# Shaping an antibody Fv against a DUF3303 protein

The surface this antibody covers is a helix, the proline-rich loop that follows it, and the edge of a second helix. It belongs to a bacterial DUF3303 domain-containing protein.

The target sequence is: MKYIVTYEIRSAGRDAAIARFKATGGPTPPGATLLGRWTRADFSGGYALVESDDVTAVLQFALSWNDLIEIGVEPVVEDAALAEVLGRMS

The starting Fv is: VH: EVQLQQSGAEIVRSGASVKLSCAASGFPITSIAIHWVKQRPEQGLEWIGWIAAQTGLTAYAPKFQGKATMTADTSSNTAYLQLSRLTSEDTAVYFCNGVTYGPNGDIINYWGQGTTLTVSS VL: DVLMTQTPLSLPVSLGDQASISCRSSQSLLLLDDIYDLEWYLQKPGQSPKLLIYKASNRYSGVPDRFSGSGSGTDFTLKISRVEAEDLGVYYCFQSLHLPRTFGGGTKLEIK

The predicted pose of the binder on its target:
Amino acid sequence: MKYIVTYEIRSAGRDAAIARFKATGGPTPPGATLLGRWTRADFSGGYALVESDDVTAVLQFALSWNDLIEIGVEPVVEDAALAEVLGRMS
Amino acid sequence: EVQLQQSGAEIVRSGASVKLSCAASGFPITSIAIHWVKQRPEQGLEWIGWIAAQTGLTAYAPKFQGKATMTADTSSNTAYLQLSRLTSEDTAVYFCNGVTYGPNGDIINYWGQGTTLTVSS
Amino acid sequence: DVLMTQTPLSLPVSLGDQASISCRSSQSLLLLDDIYDLEWYLQKPGQSPKLLIYKASNRYSGVPDRFSGSGSGTDFTLKISRVEAEDLGVYYCFQSLHLPRTFGGGTKLEIK
Repeated sequence: MKYIVTYEIRSAGRDAAIARFKATGGPTPPGATLLGRWTRADFSGGYALVESDDVTAVLQFALSWNDLIEIGVEPVVEDAALAEVLGRMS
Repeated sequence: EVQLQQSGAEIVRSGASVKLSCAASGFPITSIAIHWVKQRPEQGLEWIGWIAAQTGLTAYAPKFQGKATMTADTSSNTAYLQLSRLTSEDTAVYFCNGVTYGPNGDIINYWGQGTTLTVSS
Repeated sequence: DVLMTQTPLSLPVSLGDQASISCRSSQSLLLLDDIYDLEWYLQKPGQSPKLLIYKASNRYSGVPDRFSGSGSGTDFTLKISRVEAEDLGVYYCFQSLHLPRTFGGGTKLEIK
């Protein structure tokens, strides 16, 4: 399953978040694959596309960061699965 | 448990290049950052740079820009440090240092055993 | 580069003594609200460095409570309350806030 992870960087946590990223590279934990990461041009936050068969790996990723920055996690449906569901509605 | 196993000692001629390895076991290298540290004989520790193996993102200390190249191979779970245009100043022990975070943001820190590089004229 | 200055360079002690090692940085190591991005390492002869203290005062897992770290801003101290034979080696302070990350010059703890 794929997830959109949204992160918001507030002024108070900005320097600490940068330091943690510089120390760790911001990796996903075992069981989750990072497919892409984008930071907004104003450094207000960003997005990560994560794939995992285990939602607890996605939760662990969020817990690694949400002491410093706001983390949102949304499961998403891609067009192939969407088309299959919509085809059953008629 | 994470373990970092470094390659064996190297003796290399001045002017040549060498590639040192740091193999992770017990944890995927994609979940850690690998830092490289140099220690010349009877001298202190010097940070070379780091690589995020998952993305290939790197940062180097200015002193090592152009001297060192860090790479990672996720299929073999191994990080590499390549040193070019070797001189006697490159004679040192090179350590890999694995850094990740645990729950609540605590830093978790692992060290390889070091690789001795000797540059001969 | 942030310069990390350690004193003393060599510290001879008797077993059971208290030992104190100073580290001064050329720039503030303040990370967040009285949290400082300063680490202490011990390197025993022939071994890799091992983390003792992180964030200036937090003992790393498995480190005996005779080790303590303190300090703020640019001035930091590592104390060993009762030196034991296994504490022999070179102690390094290390800042990880500023790039490039930098080590102090080291303090050799020598047991008489």

Residues marked VH or VL are the antibody's, numbered sequentially along each chain, and all others are the target's. The structures here are computer models, and every effect on binding is predicted rather than measured. Each design is compared with the parent sequence, meaning the best one so far.

## The loops around the target's first helix

What happens with valine in place of VH Ser31, arginine in place of VH Thr100, tryptophan in place of VL Leu32 and glutamine in place of VL Leu97? Ser31 hydrogen-bonds to the target's Thr28 backbone and rests against Pro30, while VL Leu32 lies on Ala16. VH Thr100 grazes Thr24, and VL Leu97 grazes Ala19 and Lys22.

The design ranks far lower, and its position on the target cannot be modeled reliably. A lost hydroxyl or the added bulk could be responsible, but no single mutation can be blamed.

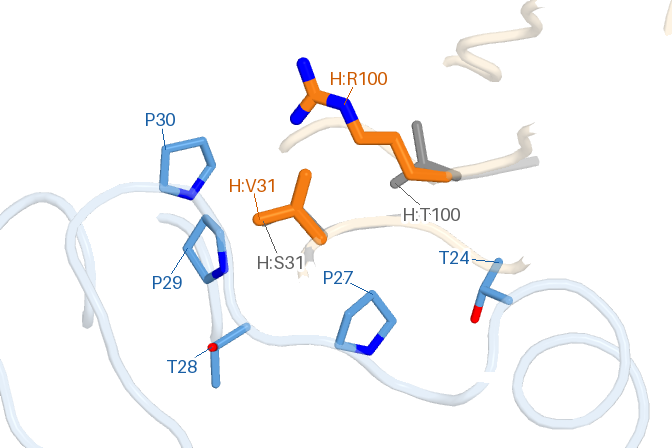
Valine in place of VH Ser31 and arginine in place of VH Thr100 near Thr24, Thr28 and Pro30, with old side chains gray, new ones orange and the target blue. In every panel, a dashed line is a polar contact in that particular model; only those that persist from model to model count as bonds in the text.

How about leucine in place of VH Ser31, tyrosine in place of VH Trp50, valine in place of VH Gly105 and histidine in place of VL Leu31? Besides Ser31's contacts, this involves Trp50, which lies against Lys22 and Gly25 and hydrogen-bonds to the Lys22 backbone. VH Gly105 skims Arg20, Ser64 and Asp67, and VL Leu31 sits on Ala16.

The set is predicted to weaken binding greatly, again with no dependable arrangement. Both designs remove Ser31, which is suggestive but does not isolate it.

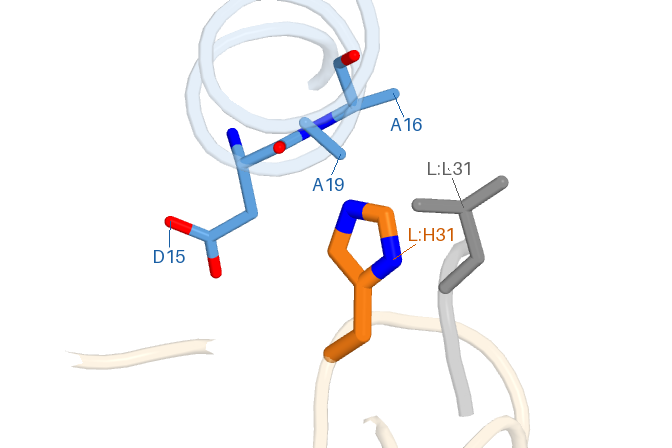
Histidine in place of VL Leu31, beside Asp15, Ala16 and Ala19.

What does valine in place of VL Asp37 do, where the aspartate only brushes Ala19?

This single mutation is expected to hurt badly, and the model finds no trustworthy complex. So faint a contact does not explain the loss; the aspartate may support the antibody's own loops.

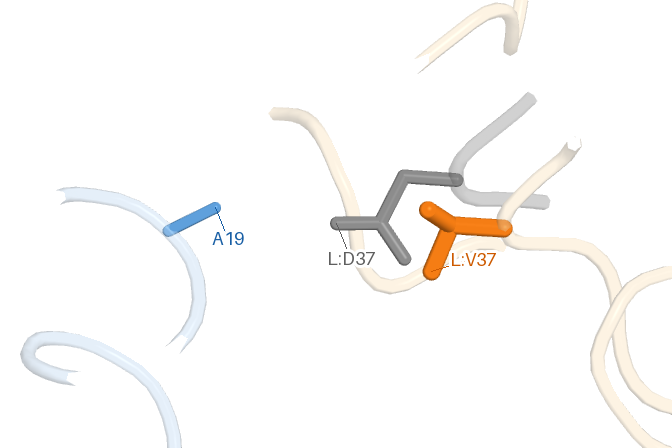
Valine in place of VL Asp37, near Ala19.

## CDR-H2, CDR-L3 and their neighbors

What follows from proline in place of VH Ala53, which has no lasting contact with the target?

The design ranks about level with the parent sequence, which stays. The proline makes no steady contact either, and although VH Ser31 loses its hydrogen bond to Thr28, there is no clear cost.

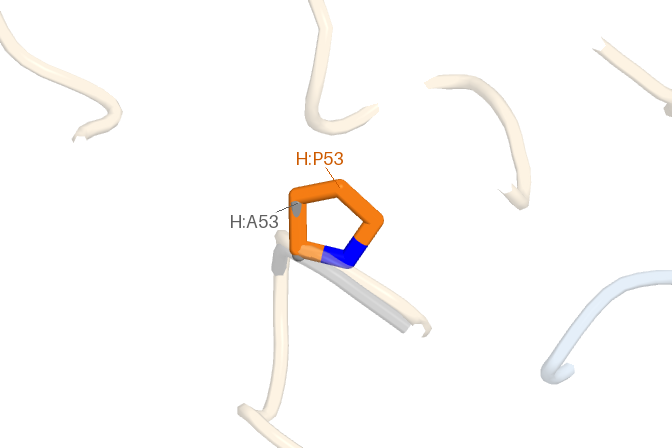
Proline in place of VH Ala53, with no target residue close enough to draw.

Does phenylalanine in place of VL Leu97 matter, given the leucine's light touch on Ala19 and Lys22?

Predicted binding is essentially unchanged, and the mutation is set aside. The ring settles on Ala19, and the residue's backbone hydrogen-bonds to Lys22. VL Leu31 and VL Leu32 both reach Asp15, and the latter also meets Ala12, but VL Leu99 leaves Lys22. The gains and losses may cancel.

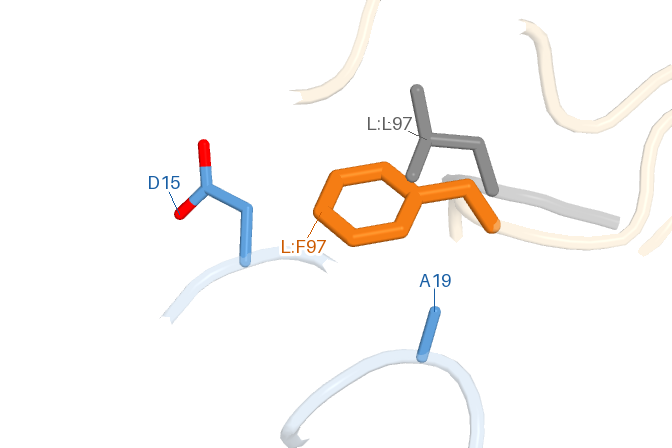
Phenylalanine in place of VL Leu97, next to Asp15 and Ala19.

And valine in place of VH Ile32, which just reaches Thr24 and Pro27?

It underperforms in silico. The shorter side chain grazes only Pro27, and the bond from VH Ser31 to Thr28 disappears, though VH Pro103 now meets Leu63. Slacker packing under CDR-H1 is a possible cause.

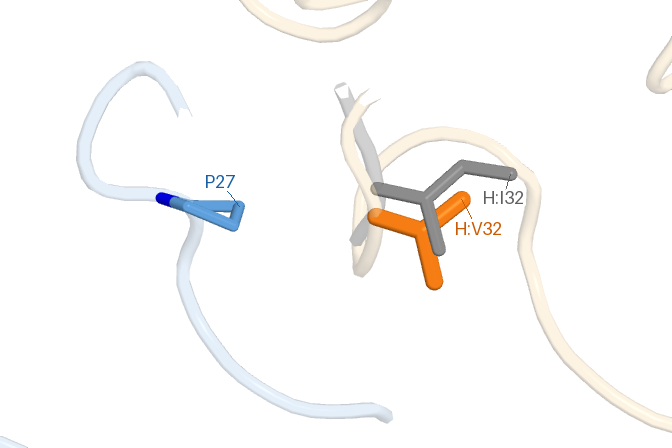
Valine in place of VH Ile32, near Pro27.

What if that valine and the phenylalanine at VL 97 come together with glycine in place of VH Asn104 and glutamate in place of VL Leu32? Asn104 has only glancing contact with Leu63 and Asp67, and VL Leu32 lies on Ala16.

The combination is predicted to improve binding, and all four mutations enter the parent sequence. VH Gly104 forms a backbone-to-backbone hydrogen bond with Leu63, which VH Pro103 also rests against. VL Glu32 bonds to the Gly13 backbone, and VL Arg101 to that of Lys22. VL Phe97 has no steady contact here, VH Ser31 loses its Thr28 bond, and VL Leu99 leaves Lys22.

Since valine alone ranks lower and phenylalanine alone is neutral, the gain plausibly involves the glycine, the glutamate or an interplay among the four. Glycine's flexibility could let CDR-H3 approach the second helix more closely.

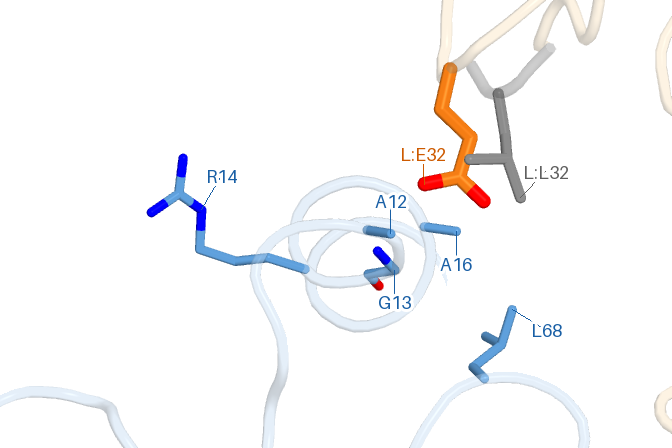
Glutamate in place of VL Leu32, among Ala12, Gly13, Arg14 and Ala16.

## CDR-H1, CDR-H3 and CDR-L1

What comes of leucine in place of VH Pro28, whose ring sits against the target's Pro30?

The design ranks much lower and cannot be placed on the target with confidence. Leucine is also hydrophobic, so proline's compact shape or its restraint on the loop is probably what counts.

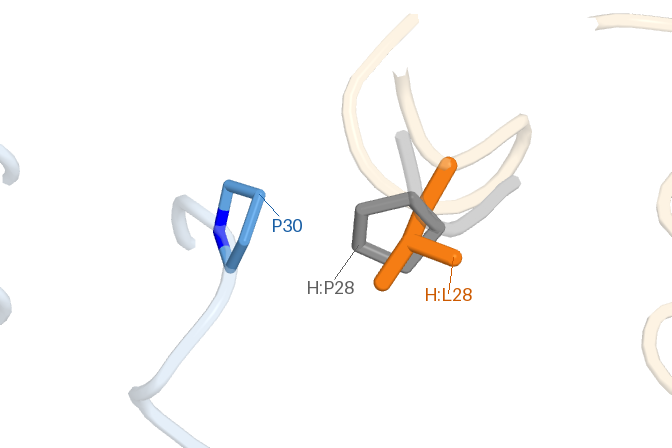
Leucine in place of VH Pro28, beside Pro30.

How does aspartate in place of VH Gly105 fare, where glycine skims Arg20, Leu63, Ser64 and Asp67?

It is predicted to impair binding severely. The aspartate forms a salt bridge with Arg20 but also lands near the negative Asp67. Elsewhere, VL Phe97 gains Ala19 and VH Ser31 loses Pro29. Repulsion, crowding or lost flexibility may outweigh the bridge, so a new charge has to be judged against all its neighbors.

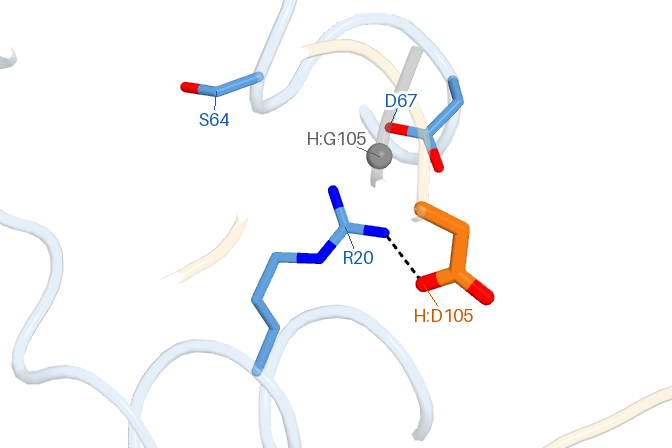
Aspartate in place of VH Gly105, among Arg20, Ser64 and Asp67.

What about tyrosine in place of VL Leu31, which rests on Ala16?

This mutation is expected to hurt. Tyrosine keeps Ala16 and adds Asp15, so the contacts alone do not account for the result. A ring may fit this part of the helix less well than leucine.

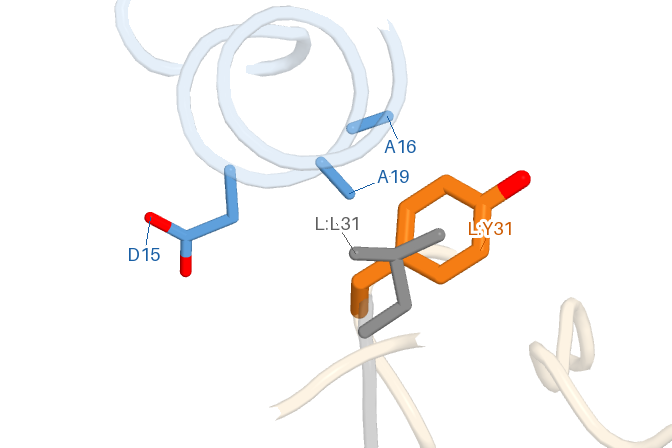
Tyrosine in place of VL Leu31, by Asp15, Ala16 and Ala19.

What happens in VH with isoleucine in place of Pro28, alanine in place of Ser31, phenylalanine in place of Tyr101 and aspartate in place of Gly104? The first two old residues lie against the target's Pro30, with Ser31 also on Pro29. VH Tyr101 covers Arg20 and Thr24, and VH Gly104 bonds to the Leu63 backbone.

The design underperforms by a wide margin in silico and yields no reliable complex. Losing VH Pro28 might be enough, judging by the leucine there, but the other mutations could contribute.

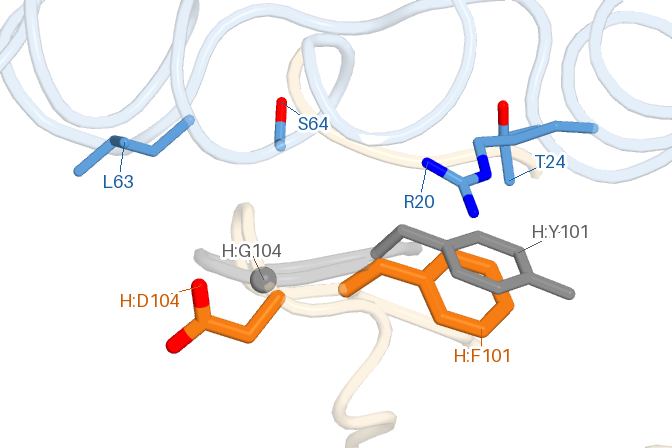
Phenylalanine in place of VH Tyr101 and aspartate in place of VH Gly104, laid onto the parent sequence's pose near Arg20, Thr24, Leu63 and Ser64.

What is the effect of lysine in place of VH Ile107, which makes no steady contact with the target?

The design ranks higher and becomes the parent sequence. The lysine makes no steady contact either, and the only new feature is VL Glu32 approaching the like-charged Asp15. The contacts do not explain the gain, which might come from loop shape or overall charge.

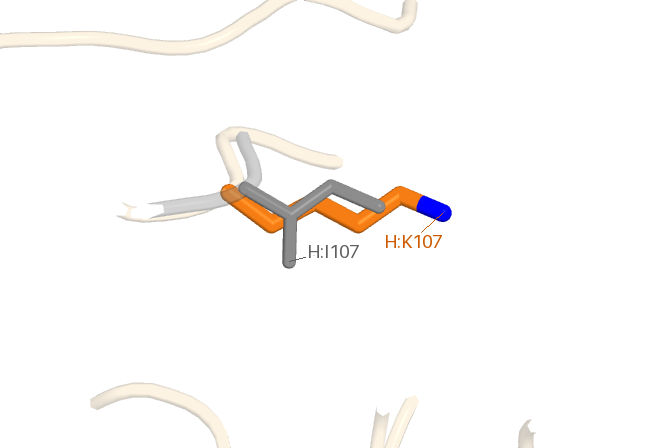
Lysine in place of VH Ile107, with no target residue within drawing range.

How does lysine in place of VH Pro103 compare, where the proline nestles against Gln60 and Leu63?

It is predicted to weaken binding sharply. Lysine keeps Leu63 but loses Gln60. The proline's rigid ring probably both fits this helix and shapes the tip of CDR-H3.

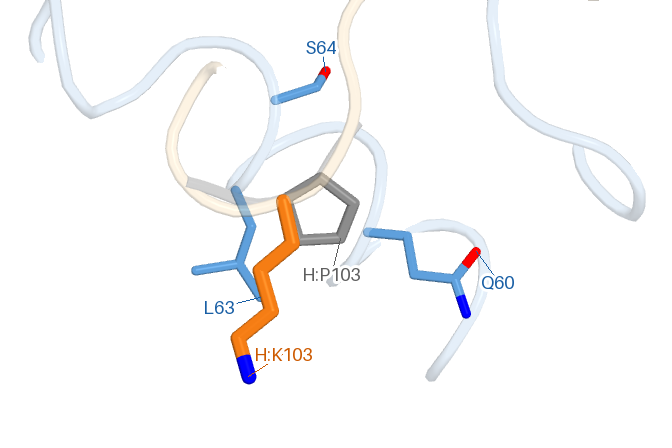
Lysine in place of VH Pro103, near Gln60, Leu63 and Ser64.

## Within CDR-H1 and CDR-L3

What does valine in place of VH Ile29 do, at a position without lasting target contact?

The ranking barely moves, and the parent sequence is kept. Valine also stays off the target, and the loop seems to tolerate this small trim.

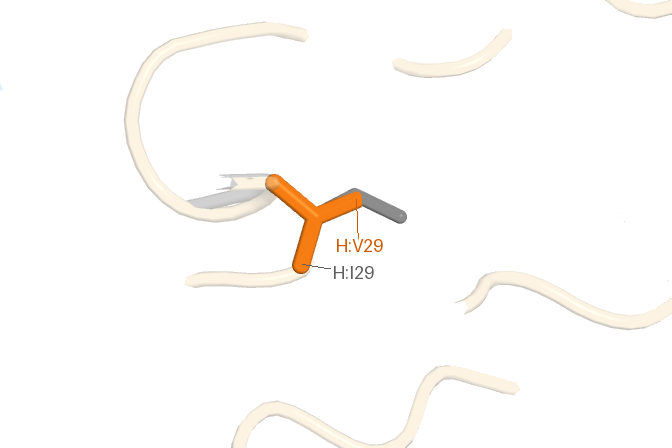
Valine in place of VH Ile29, with no target residue near enough to show.

What about aspartate in place of VL Leu99, which touches Lys22 in the starting Fv but has no steady contact in the parent sequence?

The mutation is predicted to strengthen binding and is carried forward. Aspartate forms a salt bridge with Lys22. VL Glu32 gives up its Gly13 bond, moves away from Asp15 and pairs with Arg10, while VH Val99 gains Ala23 and VL Leu31 gains Asp15. Better charge matching is the likely reason.

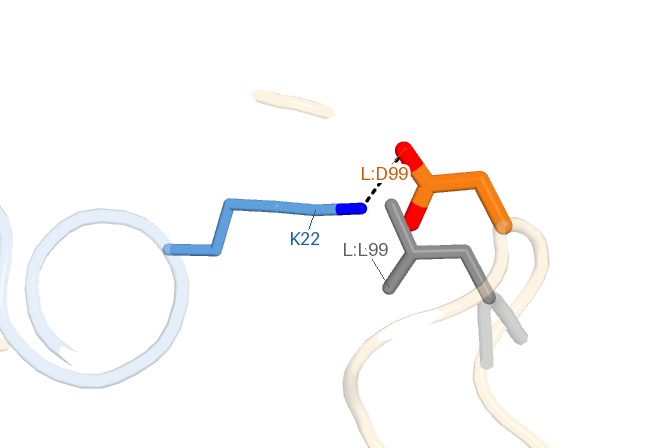
Aspartate in place of VL Leu99, beside Lys22.

## The whole interface

This last design is the best overall. It ranks far higher than the starting Fv, and its interface is modeled with confidence. It carries VH Val32, Gly104 and Lys107 together with VL Glu32, Phe97 and Asp99.

Its sequence is: VH: EVQLQQSGAEIVRSGASVKLSCAASGFPITSVAIHWVKQRPEQGLEWIGWIAAQTGLTAYAPKFQGKATMTADTSSNTAYLQLSRLTSEDTAVYFCNGVTYGPGGDKINYWGQGTTLTVSS VL: DVLMTQTPLSLPVSLGDQASISCRSSQSLLLEDDIYDLEWYLQKPGQSPKLLIYKASNRYSGVPDRFSGSGSGTDFTLKISRVEAEDLGVYYCFQSFHDPRTFGGGTKLEIK

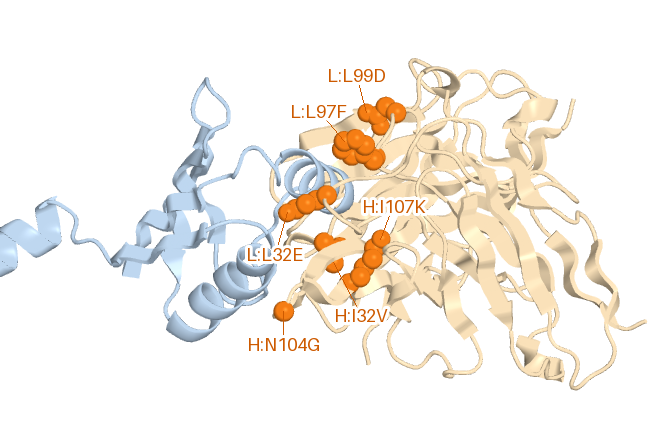
The final complex, with the target pale blue, the antibody pale orange and the side chains that differ from the start as orange spheres.

The predictions favor a binder centered on the target's first helix. Lys22 takes an acidic partner at VL 99, with VH Trp50, VL Phe97 and VL Arg101 around it. VH His35 hydrogen-bonds to the Ala23 backbone, VH Tyr101 covers Arg20 and Thr24, and leucine is preferred to tyrosine at VL 31, over Ala16. Nearby, Arg10 pairs with VL Glu32, a mutation never tested alone.

On the flanks, the models favor compact residues that set loop shape. VH Pro28 and Ser31 meet Pro30, with VH Gln54 bonding to Thr28, while VH Pro103, Gly104 and Gly105 run along the second helix. They also favor lysine at VH 107 and aspartate at VL 37, though neither has much contact with the target.

The predictions argue against replacing either proline with a long side chain, putting an acid beside Asp67, or assuming that a residue with little contact is free to change.